An arginine projects from a strand at this binding site, with a glutamate beside it, a patch of proline, phenylalanine and valine nearby, and more arginines in the surrounding helices and loops. The target is a bacterial SCP orthologue domain-containing protein, and its partner is an 86-residue minibinder.

Target sequence: MARRRITHQDGRAAVQAWTAGHTDRGSIATAVRYLLEELSDRVPGGAVEVRVPPFGVTQCMTGVAHCRGTPPNVVELSPTAWLEVATGASSWEQAQREGRISSSGTRADLSPVLPL

Starting binder: DPKEALIAALENAPEPEINRANLAYFATLRFKELVELLKEVSDDSEEIKYIEETHEEGDVSDYAIFFLAAGIIKEAGYEKILKVLR

In silico complex, binder last:
């Protein structure tokens, strides 16, 4: 389970700033990382690795987490795509249809737990 | 040679091939060497610090670290890593 580094106050403020159209890099990085921490808190585990380069990574969901050093399920999104699906500004299905989600593995689907 | 493959990919290939070449090259480096590479390519001390802290916690795969690093290099501009590798 990933360690919390961002307070709820700071995280929610960064998410609000992004929602209001502020695109400074520090706020985006904080919002991305905060929402990754929320994901890991809600569905702890190591079965799915979620990558939002360059800002953050986490693991989530119970199940088989390890296969010879390669994670069994991987999801990768851009920061914008992650922020949109995690806040509900876009659906997971819409982001997938638009080619904004790179996924590998049979459980690489965050739709049951989004938005956060 | 993973280094030469990365140079070739940076010059001529689409992003998926660059990403594969990044991973192959990063896998040849010790973590400290990867951090030194990132510092030569990017001035973004906050993102490099995040990578160091995340690696220290040990919760994610080495590939997750490599994909964060690849993102930093892409943001910095591929010409910067080419200068370092050549």
């Amino acid at each position: 389970m990933a360690r919390r580094r961002i307070t709820h106050q700071d995280g929610r403020a960064a998410v609000q700033a992004w929602t209001a159209g502020h695109t400074d890099r520090g706020s985006i990085a904080t919002a991305v990382r905060y929402l990754l921490e929320e994901l890991s808190d809600r569905v702890p585990g190591g079965a799915v690795e979620v990558r939002v380069p360059p800002f953050g990574v986490t693991q989530c969901m119970t199940g088989v987490a390890h296969c010879r050093g390669t994670p069994p399920n991987v999801v990768e999104l851009s920061p914008t795509a992650w922020l949109e699906v995690a806040t509900g500004a876009s659906s997971w299905e819409q982001a997938q249809r638009e080619g904004r989600i790179s996924s590998s593995g049979t459980r690489a689907d965050l739709s049951p737990v989004l938005p956060l | 040679d993973p280094k030469e493959a990365l140079i070739a990919a940076l010059e001529n290939a689409p992003e998926p091939e660059i990403n594969r070449a990044n991973l192959a090259y990063f896998a040849t480096l010790r973590f400290k060497e990867l951090v030194e590479l990132l510092k030569e390519v990017s001035d973004d001390s906050e993102e490099i610090k995040y990578i160091e802290e995340t690696h220290e916690e040990g919760d994610v795969s080495d590939y997750a670290i490599f994909f964060l690093a690849a993102g930093i290099i892409k943001e910095a501009g591929y010409e910067k890593i080419l200068k370092v590798l050549r």

Every structure and binding outcome here is a computer prediction, with nothing measured at the bench. Each round makes substitutions in the best design so far and is judged against it.

Q: Round 1 makes Tyr63→Phe in the binder's fifth helix. What follows?

A: The predicted effect is neutral. Tyr63 only grazes the target's Arg51 and its Gly69–Pro71 loop, and phenylalanine still grazes Arg51. The missing hydroxyl seems to contribute little, and the starting design stays.

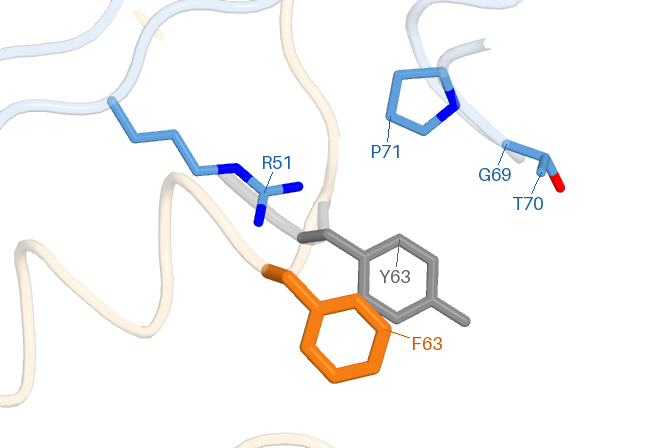
Tyr63→Phe, with the old side chain in gray, the new one in orange, and target Arg51, Gly69, Thr70 and Pro71 in blue. Here and below, any dashes link polar atoms that lie close in one sampled model; the text follows the consensus of the predictions, so the two can differ.

Q: What does Ala64→Leu, in the same helix, do in round 2?

A: It has a negative predicted effect. Alanine's methyl group rests against target Val57, whereas the leucine variant cannot be placed reliably on the target. A larger side chain probably lacks room, so alanine remains.

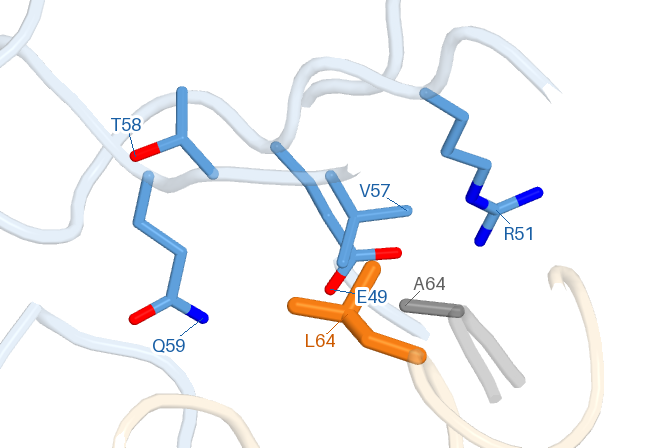
Ala64→Leu beside target Glu49, Arg51, Val57, Thr58 and Gln59.

Q: Round 3 pairs Tyr63→Glu with Glu75→Asp, both in helix 5. How does the pair fare?

A: The predicted effect is positive, and both substitutions carry forward. Where tyrosine made only glancing contact, Glu63 lies against target Arg51 and forms a salt bridge with it. Asp75 keeps the salt bridge to target Arg25 and now packs against that residue too. The new charge pair is a plausible cause, though this round cannot divide the credit.

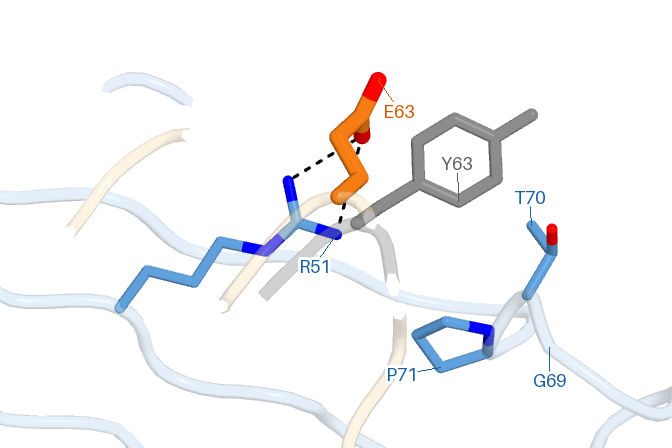
Tyr63→Glu with target Arg51 and the Gly69–Pro71 loop.

Q: In round 4, what comes of Glu63→Gln?

A: The effect is predicted to be negative. Glutamine still lies against target Arg51, but a hydrogen bond replaces the salt bridge, and contacts gained elsewhere do not compensate. Because the two side chains are nearly the same size, the comparison points to the value of the charge. Glu63 stays.

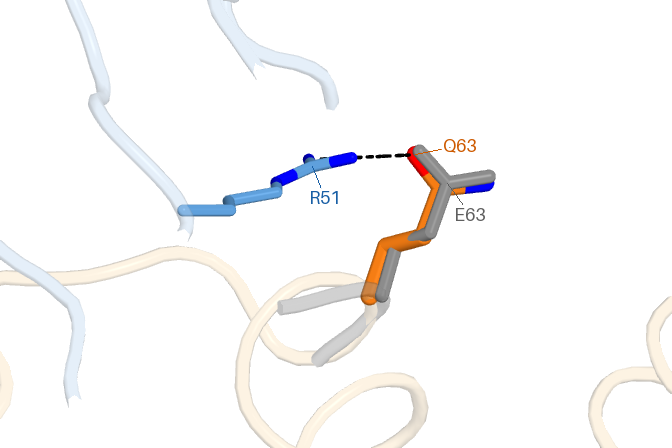
Glu63→Gln next to target Arg51.

Q: Round 5 combines Ser61→Asp, in the loop before helix 5, with Glu63→Gln. What is the result?

A: A strongly negative predicted effect rules the pair out. Ser61 hydrogen-bonds to target Glu49 and Arg51. Aspartate keeps the backbone bond to Glu49 and forms a salt bridge with Arg51, but loses the side-chain bond to Glu49, while Gln63 hardly reaches Arg51. The drop exceeds that for Gln63 alone, perhaps because Asp61 brings a negative charge close to Glu49.

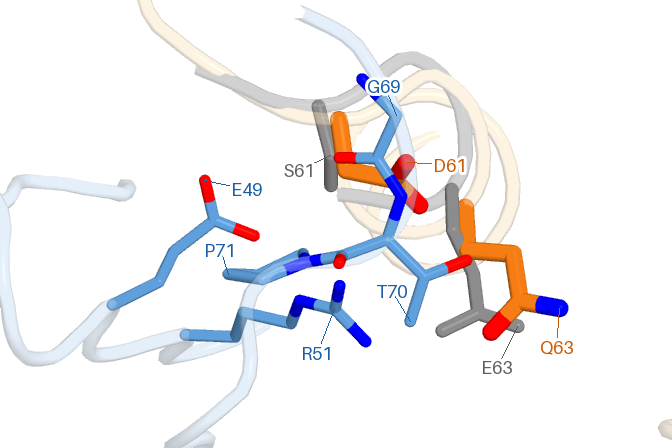
Ser61→Asp and Glu63→Gln with target Glu49, Arg51 and Gly69–Pro71.

Q: How does round 6 turn out, with Val60→Pro in that loop and Ala64→Gly?

A: Its predicted effect is negative, and the pair is set aside. Binder Val60 packs against target Val57, and Ala64 against Arg51 and Val57. Proline trades its share of this packing for a backbone hydrogen bond to target His66, and glycine makes only faint contact. Binder Ser61 and Thr54 also lose hydrogen bonds to the target, which may reflect a reshaped loop.

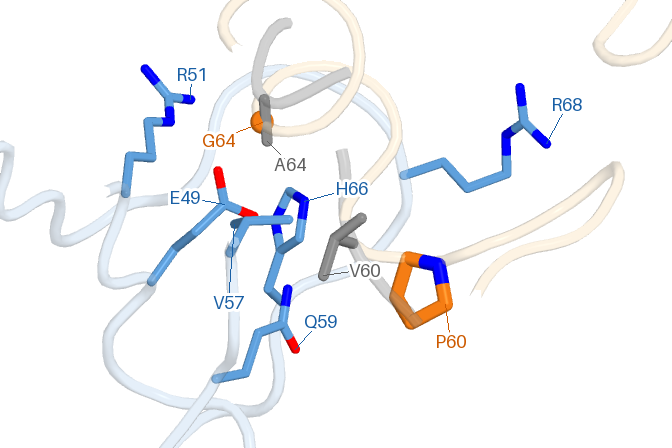
Val60→Pro and Ala64→Gly near target Glu49, Arg51, Val57 and His66.

Q: Round 7 tries Ala64→Tyr. What happens?

A: The predicted effect is strongly negative. Alanine fits against target Arg51 and Val57, but with tyrosine no dependable bound arrangement emerges. As with leucine, crowding is the likely reason, and the substitution is dropped.

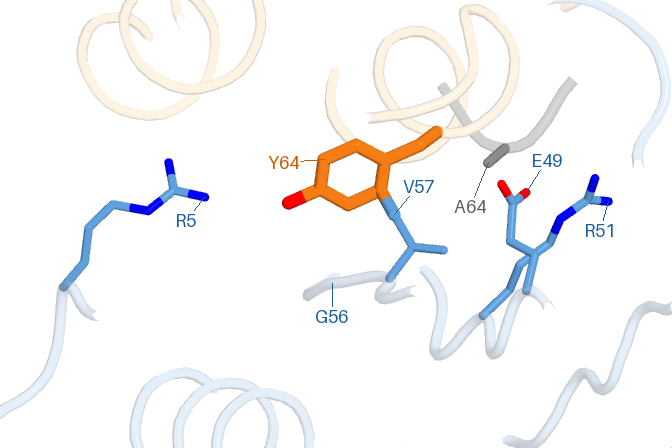
Ala64→Tyr among target Arg5, Glu49, Arg51, Gly56 and Val57.

Q: And Ala64→Glu, in round 8?

A: This too has a large negative predicted effect and is not kept. Alanine's packing on target Arg51 and Val57 gives way to a complex too uncertain to read. An acid might seem a natural partner for Arg51, but it probably does not fit here, and target Glu49 could repel it.

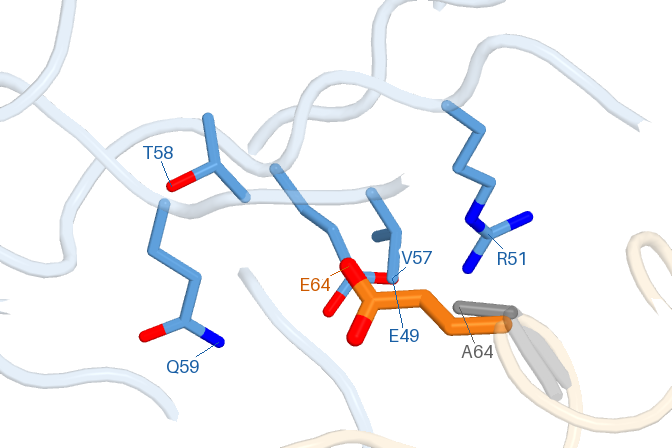
Ala64→Glu laid onto the earlier design's pose, with target Glu49, Arg51 and Val57–Gln59.

Q: Round 9 makes Tyr50→Met in helix 4 along with Val60→Ile. Where does that leave the design?

A: The predicted effect is about neutral, so the best design so far stands. Methionine keeps tyrosine's packing against target Arg5 and Arg33, but loses Phe55, Gly56 and the hydrogen bond to the Val57 backbone. Isoleucine extends valine's contact from target Val57 to Thr58 and Gln59. Gains and losses may cancel, or both substitutions may be mild.

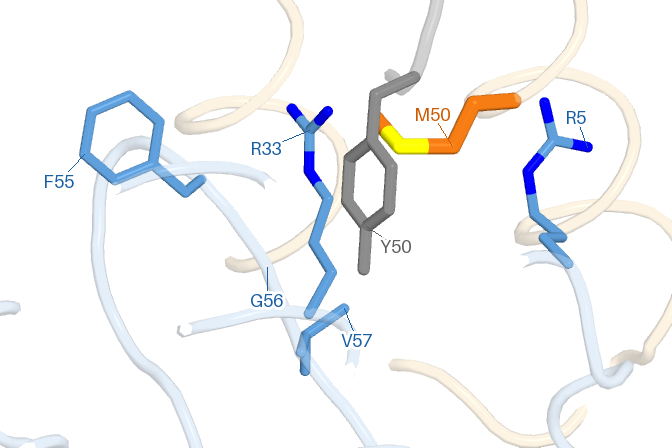
Tyr50→Met with target Arg5, Arg33 and Phe55–Val57.

Q: What does Ala64→Gly do by itself in round 10?

A: The predicted effect is positive, and Gly64 is adopted. Glycine gives up alanine's packing and merely brushes target Glu49, Arg51 and Val57. Elsewhere, binder Leu68 gains contact with target Val57, Glu53 with target Arg5, and Glu57 with target Arg3. Removing the methyl may let the binder settle closer, which fits the results with larger residues and implicates the proline in round 6.

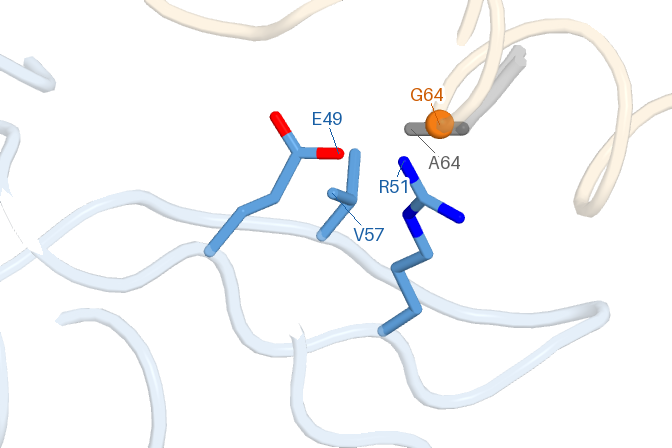
Ala64→Gly facing target Glu49, Arg51 and Val57.

Q: Round 11 brings Tyr50→Leu and Glu56→Met, both in helix 4. What is the outcome?

A: Together they have a strongly negative predicted effect and are discarded. Of tyrosine's target partners, Leu50 retains only Arg33, losing Arg5, Phe55, Gly56 and the bond to the Val57 backbone. Position 56 goes from skimming target Arg68 to having no consistent contact. The losses at position 50 look more important, although neither substitution is tested alone.

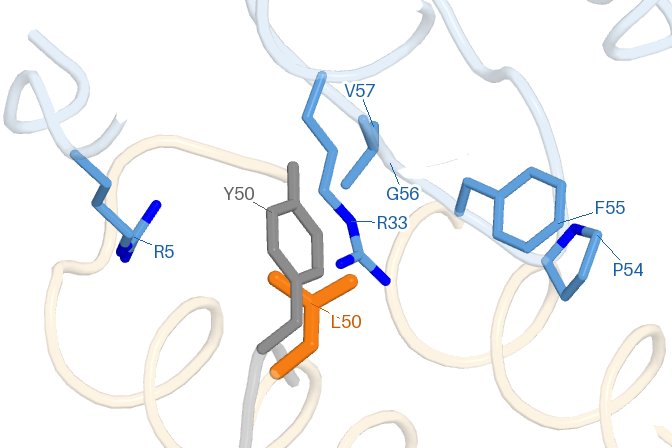
Tyr50→Leu with target Arg5, Arg33 and Pro54–Val57.

Q: How do Glu47→Ile, in helix 4, and Ser61→Asn fare in round 12?

A: The predicted effect is negative by a wide margin, so neither stays. Isoleucine lies against target Pro54 and Phe55 but cannot replace glutamate's salt bridge to Arg33. Asparagine keeps serine's bonds to target Glu49, yet loses those to Arg51 and the Cys67 backbone, along with the packing against Pro71. Either set of losses could be responsible.

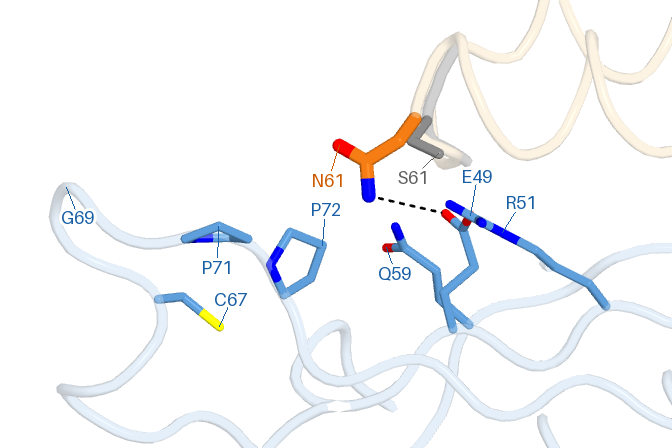
Ser61→Asn near target Glu49, Arg51, Cys67 and Pro71.

Q: Round 13 introduces Asp44→Trp, in the loop before helix 4, and Ser61→Leu. What follows?

A: The pair's predicted effect is strongly negative, and it is dropped. Asp44 forms a salt bridge with target Arg25, and Ser61 bonds to target Glu49, Arg51 and Cys67. The variant has no trustworthy placement, so its contacts cannot explain the result. Bulky, largely nonpolar side chains are plausibly a poor match for these polar partners.

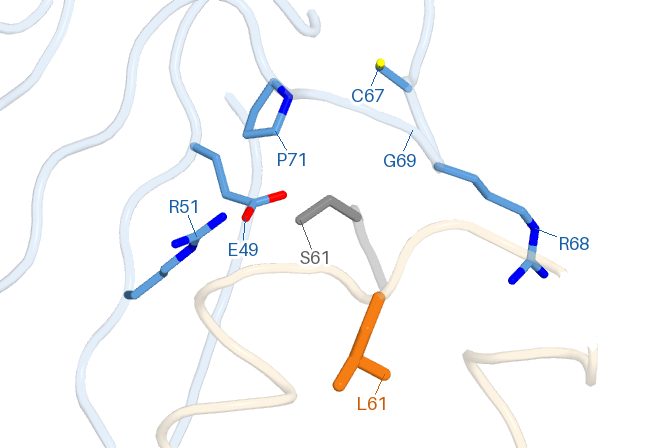
Ser61→Leu laid onto the earlier design's pose, near target Glu49, Arg51, Cys67 and Pro71.

Q: In round 14, what comes of Tyr50→Glu together with Phe67→Leu in helix 5?

A: A large negative effect is predicted, leaving the best design so far unchanged. Glu50 holds on to target Arg33 alone and forms no salt bridge despite the nearby arginines, while binder Thr54 loses its hydrogen bond to target Arg5. Leu67 packs against target Arg51, which phenylalanine only grazed. The resemblance to round 11 suggests that losing tyrosine's broad contact is the main cost.

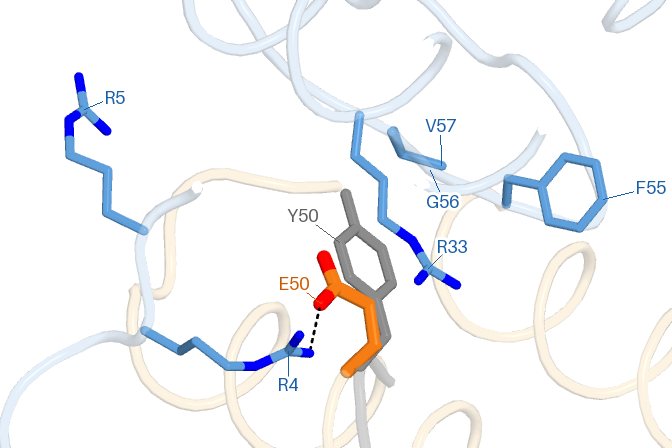
Tyr50→Glu with target Arg4, Arg5, Arg33 and Phe55–Val57.

Q: Round 15 makes Phe67→His. How does it compare?

A: Its predicted effect is positive, and His67 carries forward. Phenylalanine sits loosely by target Arg51, Pro53 and Glu76. Histidine packs against Arg51 and hydrogen-bonds to both Arg51 and Glu76. A ring whose nitrogens can donate and accept hydrogen bonds appears to suit these charged neighbors better than a hydrocarbon ring does.

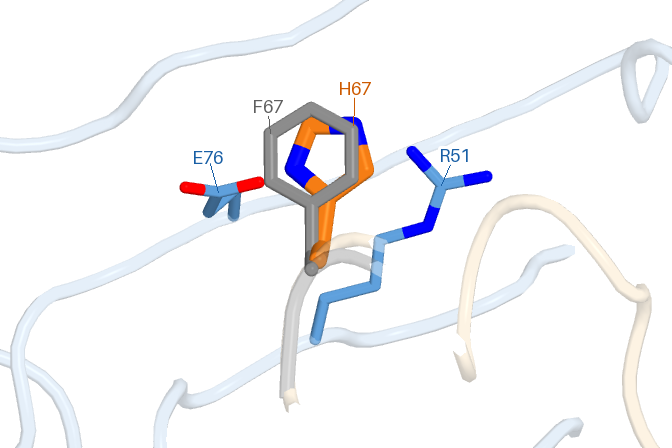
Phe67→His with target Arg51 and Glu76.

Q: What do Glu47→Arg and Glu63→Asp do in round 16?

A: Their predicted effect is strongly negative, so both glutamates remain. In the best design so far, Glu47 forms a salt bridge with target Arg25, and arginine instead puts a like charge beside it. The shorter Asp63 keeps the salt bridge to target Arg51 but loses the packing. Repulsion is a likely contributor, though its share is not isolated.

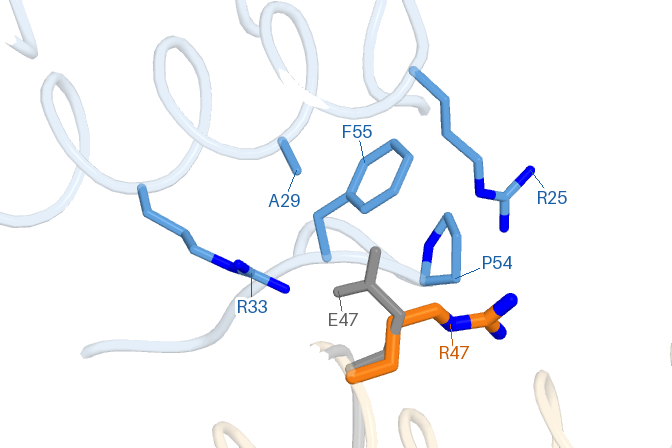
Glu47→Arg near target Arg25, Arg33, Pro54 and Phe55.

Q: Round 17 tries Leu68→Glu in helix 5. What is the result?

A: The predicted effect is large and negative, and Leu68 stays. Leucine covers target Pro53, Pro54, Gly56 and Val57. Glutamate touches the same residues and even adds hydrogen bonds to the Phe55 and Gly56 backbone, although binder Glu47 loses its salt bridge to target Arg25. Stripping water from a charge on this nonpolar patch probably costs more than the new bonds repay.

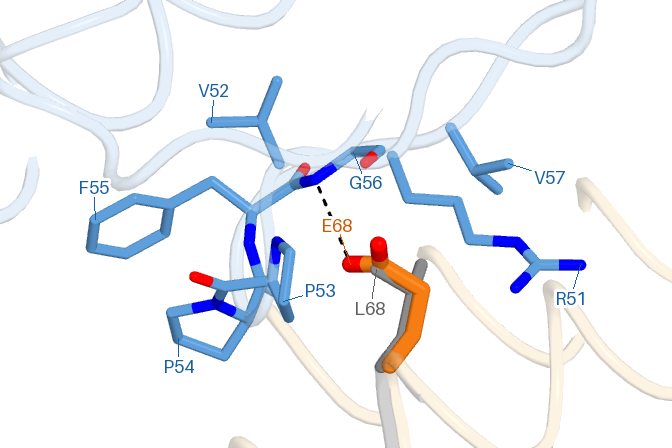
Leu68→Glu against the target stretch from Arg51 to Val57.

Q: Round 18 pairs Glu46→Asp in helix 4 with Gly58→Tyr in the following loop. What happens?

A: The effect is predicted to be positive, and both are kept. Glu46 scarcely meets target Arg33, whereas aspartate forms a salt bridge with it. Gly58 has no lasting contact, but tyrosine lies against target Arg5 and hydrogen-bonds to the Arg3 backbone. Either or both may account for the gain, which comes even though binder Glu47 and Tyr50 lose their packing against target Phe55.

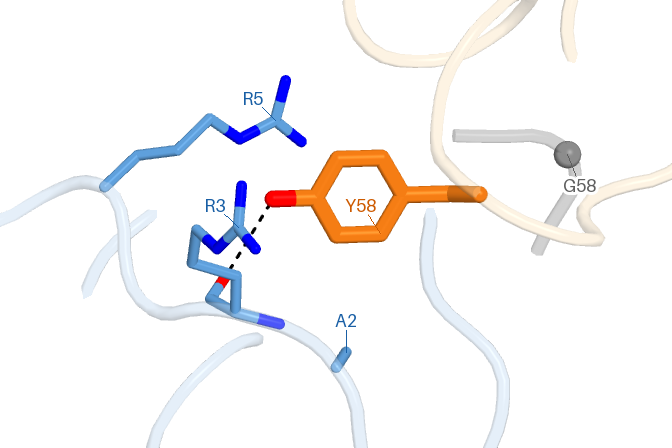
Gly58→Tyr with target Ala2, Arg3 and Arg5.

The best design overall is the one from round 18: DPKEALIAALENAPEPEINRANLAYFATLRFKELVELLKEVSDDSDEIKYIEETHEEYDVSDEGIFHLAAGIIKDAGYEKILKVLR

It carries Glu46→Asp, Gly58→Tyr, Tyr63→Glu, Ala64→Gly, Phe67→His and Glu75→Asp. Its predicted binding is far better than that of the start, and its interface is modelled with confidence.

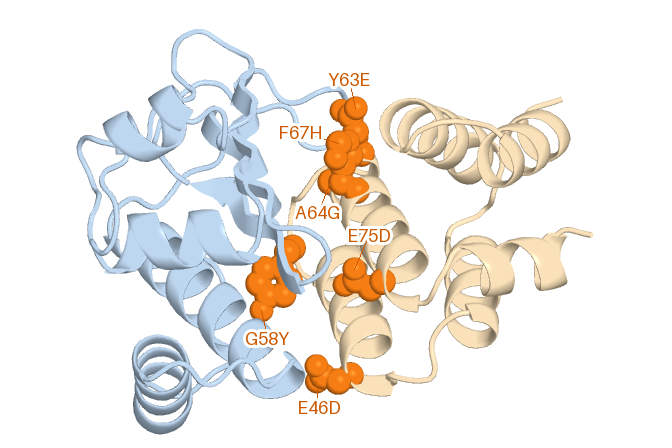
The whole final complex, with the target in pale blue, the binder in pale orange and the side chains that differ from the start as orange spheres.

Against this target, the predictions favor acids that face its arginines: binder Asp46 at Arg33, Glu47 and Asp75 at Arg25, and Glu63 at Arg51. Around target Arg51 they also favor compact hydrogen-bonding residues, with binder Ser61 reaching target Glu49 and binder His67 reaching target Glu76. Binder Leu68 and Val60 supply nonpolar packing along the target's Pro53–Thr58 stretch, while binder Tyr50 and Tyr58 lie against target Arg5 and bond to the target's backbone. Methionine at position 50 is tolerated, at least alongside isoleucine at 60.

The predictions argue against anything larger than alanine at binder position 64, where glycine does best, against a buried acid at 68, and against removing the charge at 63. On the less direct evidence of paired substitutions, they also disfavor proline at 60, larger residues at 61, leucine or glutamate at 50, and a nonpolar or positive side chain at 47.